Designing a minibinder against expansin-like protein 3

How does a small protein grip a surface made mostly of loops, where exposed backbone, charges and nonpolar side chains lie side by side? Every polar group it buries gives up water and needs a replacement partner. That is the problem posed by this site on the expansin-like EG45 domain of expansin-like protein 3 from Dictyostelium discoideum. All structures and binding effects here are computed, and experiments would be needed to confirm them.

The target sequence is: AGNCGFEKLNGPLGPGNYMIAALGSKLYQNGAQCGQCFKISNSKNASVTVMATDSCHDAGYCQRDNHFDLSPAAFSILGPQSQGVLDGLSYVKVPCEVSGN

The 68-residue starting binder is: NGKPVKSREYRYPYDEGEAEVYIYEFSDGTLLVLVEMPVRGVTKYFAVHAENDEEAERKVERIIEEAQ

Structure prediction before any mutation:
């Protein structure tokens, strides 16, 4: 289950097509950002909007200032899964309106 | 928004089935509305915020009508 308590939206790997993310520790703010939507952009002007549903606890990447642990569907919008980690991402907070199949 | 303080769920019928609707309430009274509905073998989902129950109901109805 995700740390935000949205039982249906568990973790960054919830139902496979959901545009959701686990937040790195600095963004998570002990749950304060739960349910917040973020428009994430890469350096090639691709973007995806995700909802924060979980926290990311890994000692490495999760401690970075702007870390998002993205669902596979959201990740694929921003770059190939084979990269494993995407660099050069930016984000802004946006009103929530997220959908998918 | 924070972690939800309450939640509820209900089903909403439409021509080809029933949507599952989940409502999560935050401490300030605002809501996160999640709608899941199977349409022709594909499960569609929608997540939106609403300021109150009346707005949530209107959004659920619109979502289901438009997604069919």
């Amino acid at each position: 289950a995700g740390n935000c308590g949205f039982e249906k939206l568990n973790g960054p790997l919830g139902p496979g097509n959901y545009m959701i993310a686990a937040l790195g520790s600095k963004l998570y703010q002990n749950g304060a950002q739960c349910g917040q939507c973020f428009k994430i952009s890469n350096s090639k002007n691709a973007s995806v909007t995700v909802m924060a549903t979980d926290s990311c606890h890994d000692a490495g990447y999760c401690q970075r200032d702007n870390h998002f642990d993205l669902s596979p569907a959201a990740f694929s919008i921003l770059g190939p899964q084979s990269q494993g980690v995407l660099d050069g991402l930016s984000y802004v907070k946006v009103p929530c309106e997220v959908s998918g199949n | 928004n924070g972690k939800p303080v309450k939640s509820r769920e209900y089903r909403y019928p439409y021509d080809e089935g029933e949507a599952e609707v989940y409502i999560y309430e935050f401490s300030d009274g605002t809501l996160l509305v999640l709608v899941e509905m199977p349409v022709r073998g594909v499960t569609k989902y929608f997540a939106v915020h609403a300021e109150n129950d009346e707005e949530a109901e209107r959004k659920v109805e619109r979502i289901i009508e438009e997604a069919q």

The binder's fourth strand hydrogen-bonds to the backbone of the target's C-terminal tail, while its second and third strands cover target Phe6, Lys8 and Leu9. We compare each variant with the parent sequence, meaning the best design so far.

Is the p.Lys3Arg variant predicted to bind the target more strongly? No, it appears comparable. In the binder's N-terminal loop, lysine hydrogen-bonds to the backbone of target Asn3, whereas arginine rests against target Cys4. The positive charge is preserved, and the contacts gained and lost seem to balance. Lysine stays.

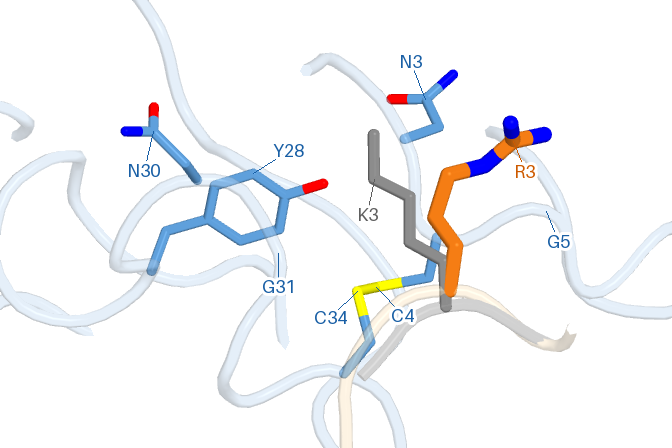
The p.Lys3Arg change, with the old side chain gray, the new one orange, and target residues including Asn3 and Cys4 blue. Each close-up shows one of several predicted models, with close polar atoms joined by dashes; only those that persist from model to model count as bonds in the text.

Which better describes p.Tyr45Val: a stronger binder than the parent sequence, or a weaker one? A weaker one, by prediction. On the binder's fourth strand, Tyr45 lies against target Tyr18, Val98, Ser99 and Gly100. The valine variant cannot be placed reliably on the target, so we have no new contacts to explain the loss.

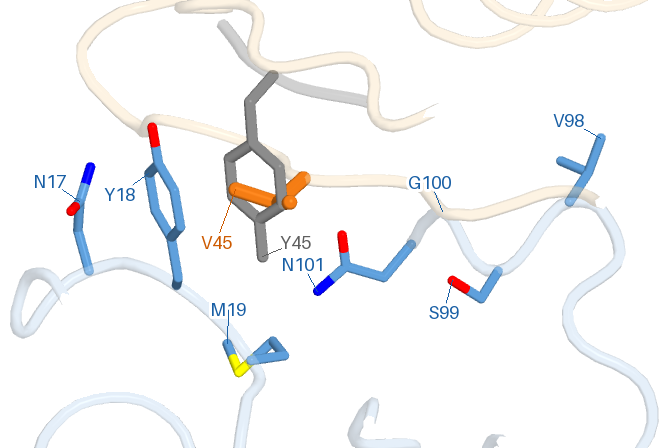
The p.Tyr45Val change near target Tyr18 and Val98 to Asn101.

Would you call p.Tyr45Pro, p.Ala47Phe and p.His49Gln together beneficial, detrimental or neutral? Neutral, as modelled. Proline keeps tyrosine's contacts with target Tyr18 and Gly100 but loses Val98 and Ser99. Phenylalanine adds packing against target Leu9, Ile20, Met51 and Val98, where alanine offers just a backbone bond. Glutamine bonds to the backbone of target Cys96 in place of histidine's bond to Gly35. Gains and losses along the fourth strand may cancel, but this variant cannot separate them, and it is set aside.

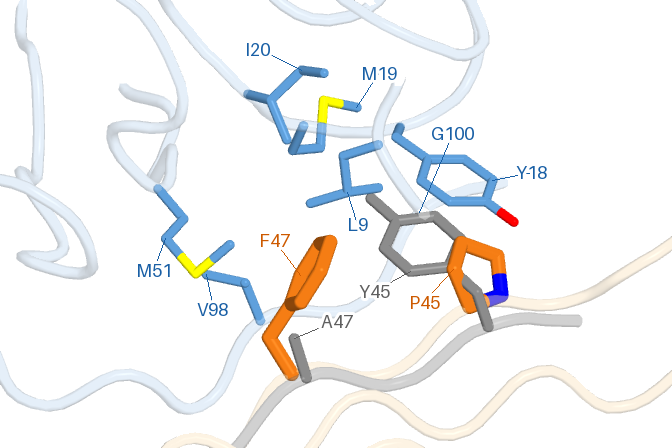
The p.Tyr45Pro and p.Ala47Phe changes with target Leu9, Tyr18, Ile20, Met51 and Val98.

Suppose we drop p.Lys44Asn from the panel. Would we miss a better binder? No, predicted binding declines. This fourth-strand lysine only grazes target Gly100 and Asn101, while asparagine hydrogen-bonds to Asn101. The contacts leave the decline unexplained, a reminder that an extra hydrogen bond need not be a net gain.

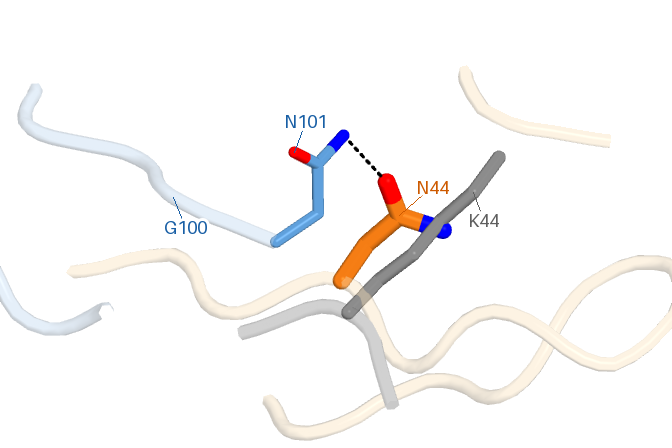
The p.Lys44Asn change beside target Gly100 and Asn101.

If our budget covers only variants that improve binding, does p.Tyr45Glu qualify? It doesn't; computed binding goes down. Glutamate keeps the backbone bond to target Gly100, but gives up tyrosine's packing along the tail and lies against target Gly16 to Tyr18. Partly removing water from its carboxylate may cost more than these contacts repay.

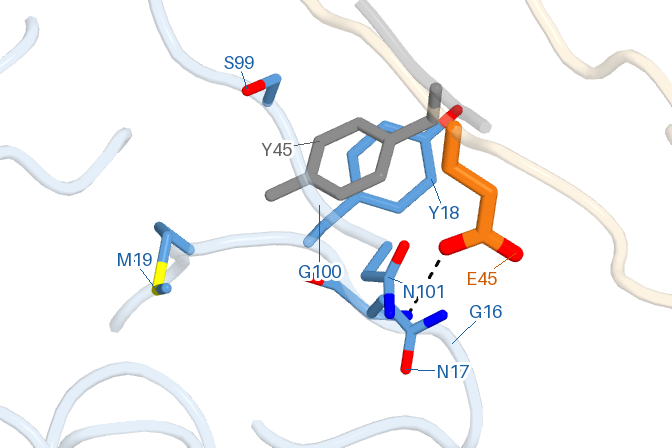
The p.Tyr45Glu change with target Gly16, Asn17, Tyr18 and Gly100.

Is p.Tyr45Gln expected to bind more strongly? No, it probably binds more weakly. Glutamine touches target Tyr18 and bonds to its backbone, but loses tyrosine's hold on the tail. Since glutamine is uncharged, negative charge is unlikely to be the only difficulty here. The starting design remains the parent sequence.

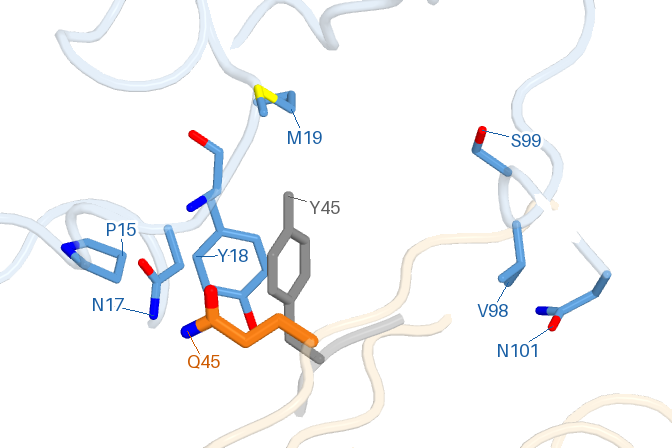
The p.Tyr45Gln change near target Asn17, Tyr18 and Val98.

Do p.Tyr24Trp, p.Phe46Tyr and p.Ile64Val together make a stronger binder or a weaker one? A stronger one, by prediction, and this becomes the parent sequence. On the binder's second strand, tryptophan keeps contact with target Phe6 and replaces a hydrogen bond to the backbone of target Lys8 with packing against that residue. Binder Tyr46 touches target Ser99 as phenylalanine does, and position 64, in the binder's helix, makes no lasting target contact either way. Tryptophan's broader ring plausibly helps, but the credit belongs to the set.

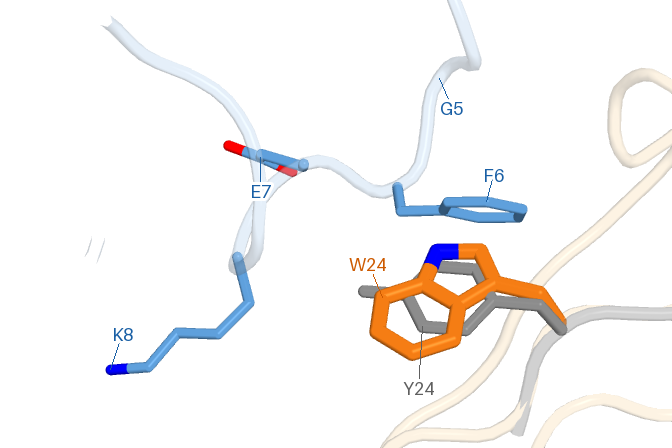
The p.Tyr24Trp change beside target Phe6, Glu7 and Lys8.

Which label fits p.His49Arg: beneficial, detrimental or neutral? Detrimental, according to the prediction. Both residues touch target Cys96, but arginine trades histidine's hydrogen bond to target Gly35 for backbone pairing with Cys96. The compact ring may suit this spot better than a long, charged chain, and histidine stays.

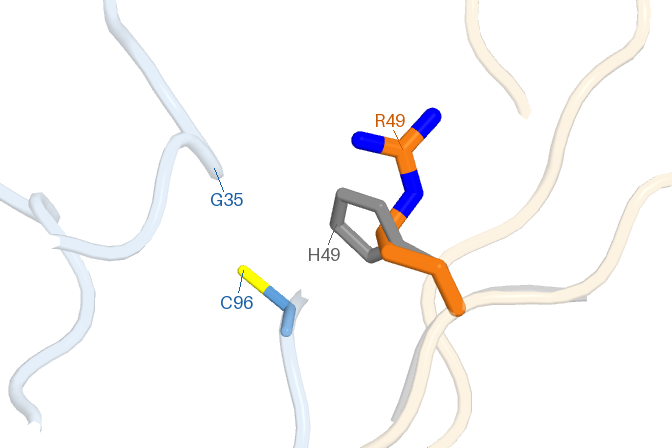
The p.His49Arg change with target Gly35 and Cys96.

Would leaving out p.Ala47Phe mean missing a better binder? Yes, keep it; it is predicted to bind better and joins the parent sequence. Alanine's backbone bond to target Val98 survives, and the ring now reaches target Leu9, Tyr18, Ile20, Met51 and Val98. It likely fills a hydrophobic pocket that a methyl group leaves open. Because it helps alone here, its earlier companions may have masked its benefit, although the parent sequence also differs.

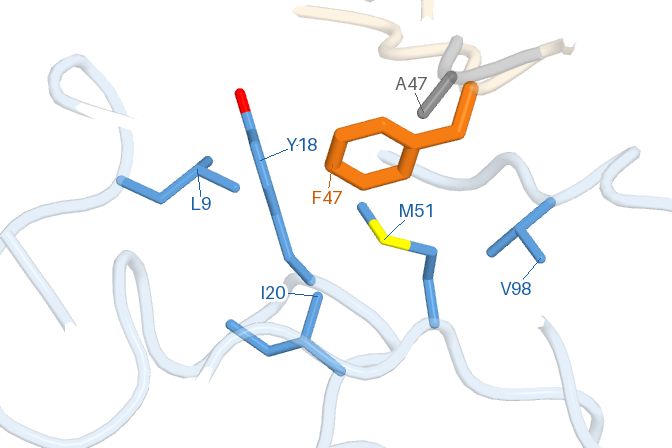
The p.Ala47Phe change among target Leu9, Tyr18, Ile20, Met51 and Val98.

With room only for improved binders, does p.Thr43Lys earn a place? It doesn't; modelled binding is flat. Threonine, on the fourth strand, merely brushes target Gly100 and Asn101. Lysine brings its positive charge near target Lys8, with no evident benefit and apparently little penalty.

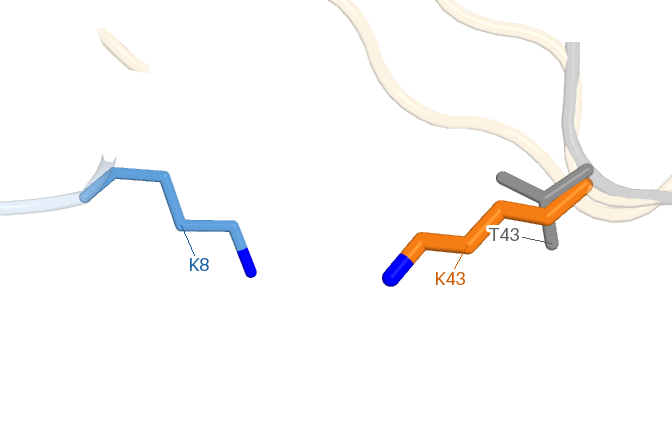
The p.Thr43Lys change near target Lys8.

Is p.Tyr45Gln predicted to strengthen binding in the present parent sequence? No, it again probably weakens it. Tyrosine now spans target Tyr18 and Val98 through Asn101, and bonds to the backbone of target Met19. Glutamine keeps that bond and adds one to target Asn17, but along the tail touches only Gly100. The added polar contact seems insufficient compensation.

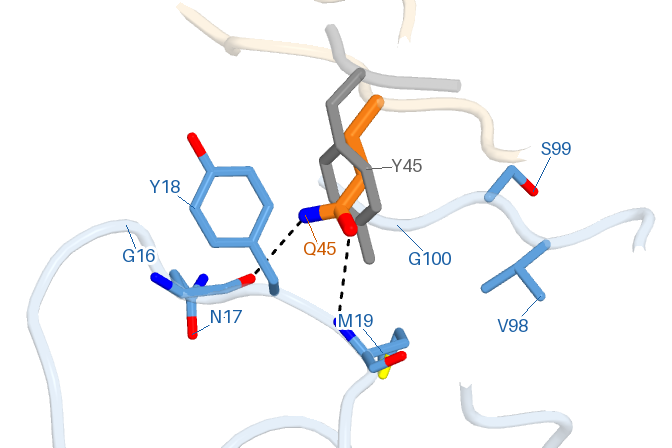
The p.Tyr45Gln change with target Asn17, Tyr18, Met19 and Gly100.

Is p.Tyr45Ile a stronger binder than the parent sequence, or a weaker one? A far weaker one, as computed. Isoleucine touches target Asn17 and Tyr18 and keeps the backbone bond to Gly100, but loses the tail packing and the Met19 bond. Taken with valine, this suggests that nonpolar side chains branching close to the backbone fit poorly here, even though they generally favor strands.

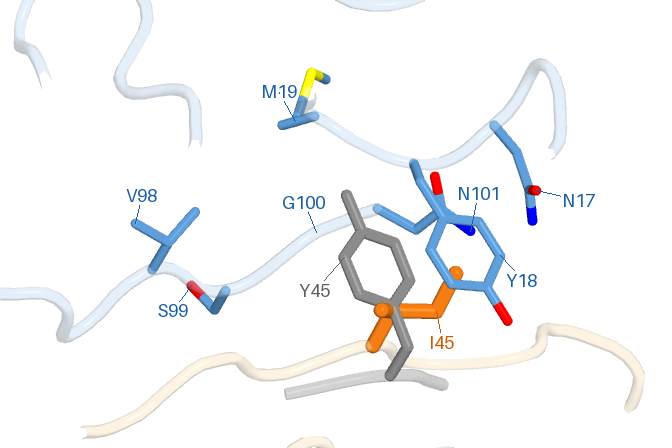
The p.Tyr45Ile change near target Asn17, Tyr18, Met19 and Gly100.

Are p.Trp24Tyr, p.Tyr45Pro and p.Phe47Leu together beneficial, detrimental or neutral? Strongly detrimental, by prediction. Binder Tyr24 exchanges packing against target Lys8 for hydrogen bonds to the target backbone. Proline retains only target Tyr18 and Gly100, and leucine reaches target Met51 and Val98 but loses Leu9, Tyr18 and Ile20. Packing shrinks at all three positions, so we cannot blame any one change.

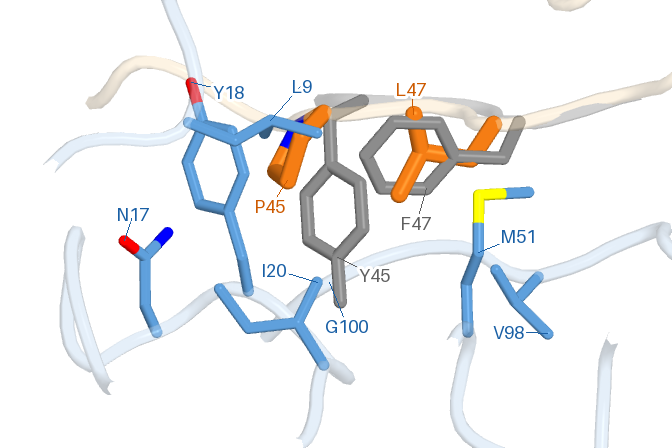
The p.Tyr45Pro and p.Phe47Leu changes with target Leu9, Tyr18, Ile20, Met51 and Val98.

If we drop p.Tyr45Lys, do we miss a better binder? Yes, it is predicted to bind slightly better, and we carry it forward. Lysine surrenders tyrosine's tail contacts and Met19 bond, yet stays against target Tyr18 and hydrogen-bonds to the backbone of target Gly16. Its unbranched chain may lie along the ring while its amine reaches a carbonyl. Lost tail packing alone therefore cannot explain the other results at this position.

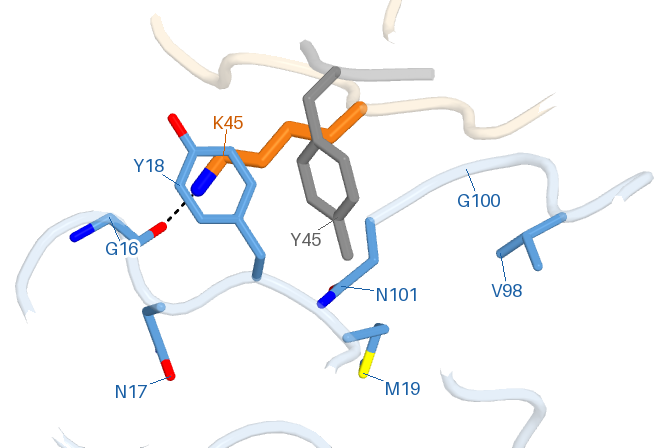
The p.Tyr45Lys change beside target Gly16, Asn17 and Tyr18.

The best design carries p.Tyr24Trp, p.Tyr45Lys, p.Phe46Tyr, p.Ala47Phe and p.Ile64Val. It is predicted to bind far better than the start, with moderate confidence in the modelled interface.

Its sequence is: NGKPVKSREYRYPYDEGEAEVYIWEFSDGTLLVLVEMPVRGVTKKYFVHAENDEEAERKVERIVEEAQ

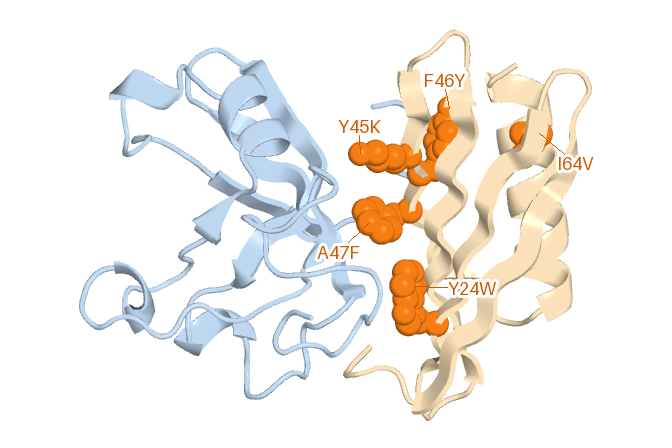
The whole final complex, with the target pale blue, the binder pale orange and the side chains that differ from the start as orange spheres.

So what does this target want? The predictions favor a binder strand paired with the target's tail, with phenylalanine at binder position 47 reaching the pocket around target Leu9, Tyr18, Ile20 and Met51. They favor aromatic cover over target Phe6 and Lys8, although binder Trp24 is supported only in combination with other changes. Histidine is preferred to arginine at binder position 49. In the final model, binder Glu36 and Lys59 also form salt bridges with target Lys8 and Glu97, respectively, but no variant tests them.

At binder position 45, the predictions favor lysine, with tyrosine close behind, both long side chains with a hydrogen-bond donor at the tip. They disfavor valine, glutamate, probably glutamine and especially isoleucine there, as well as asparagine at binder position 44.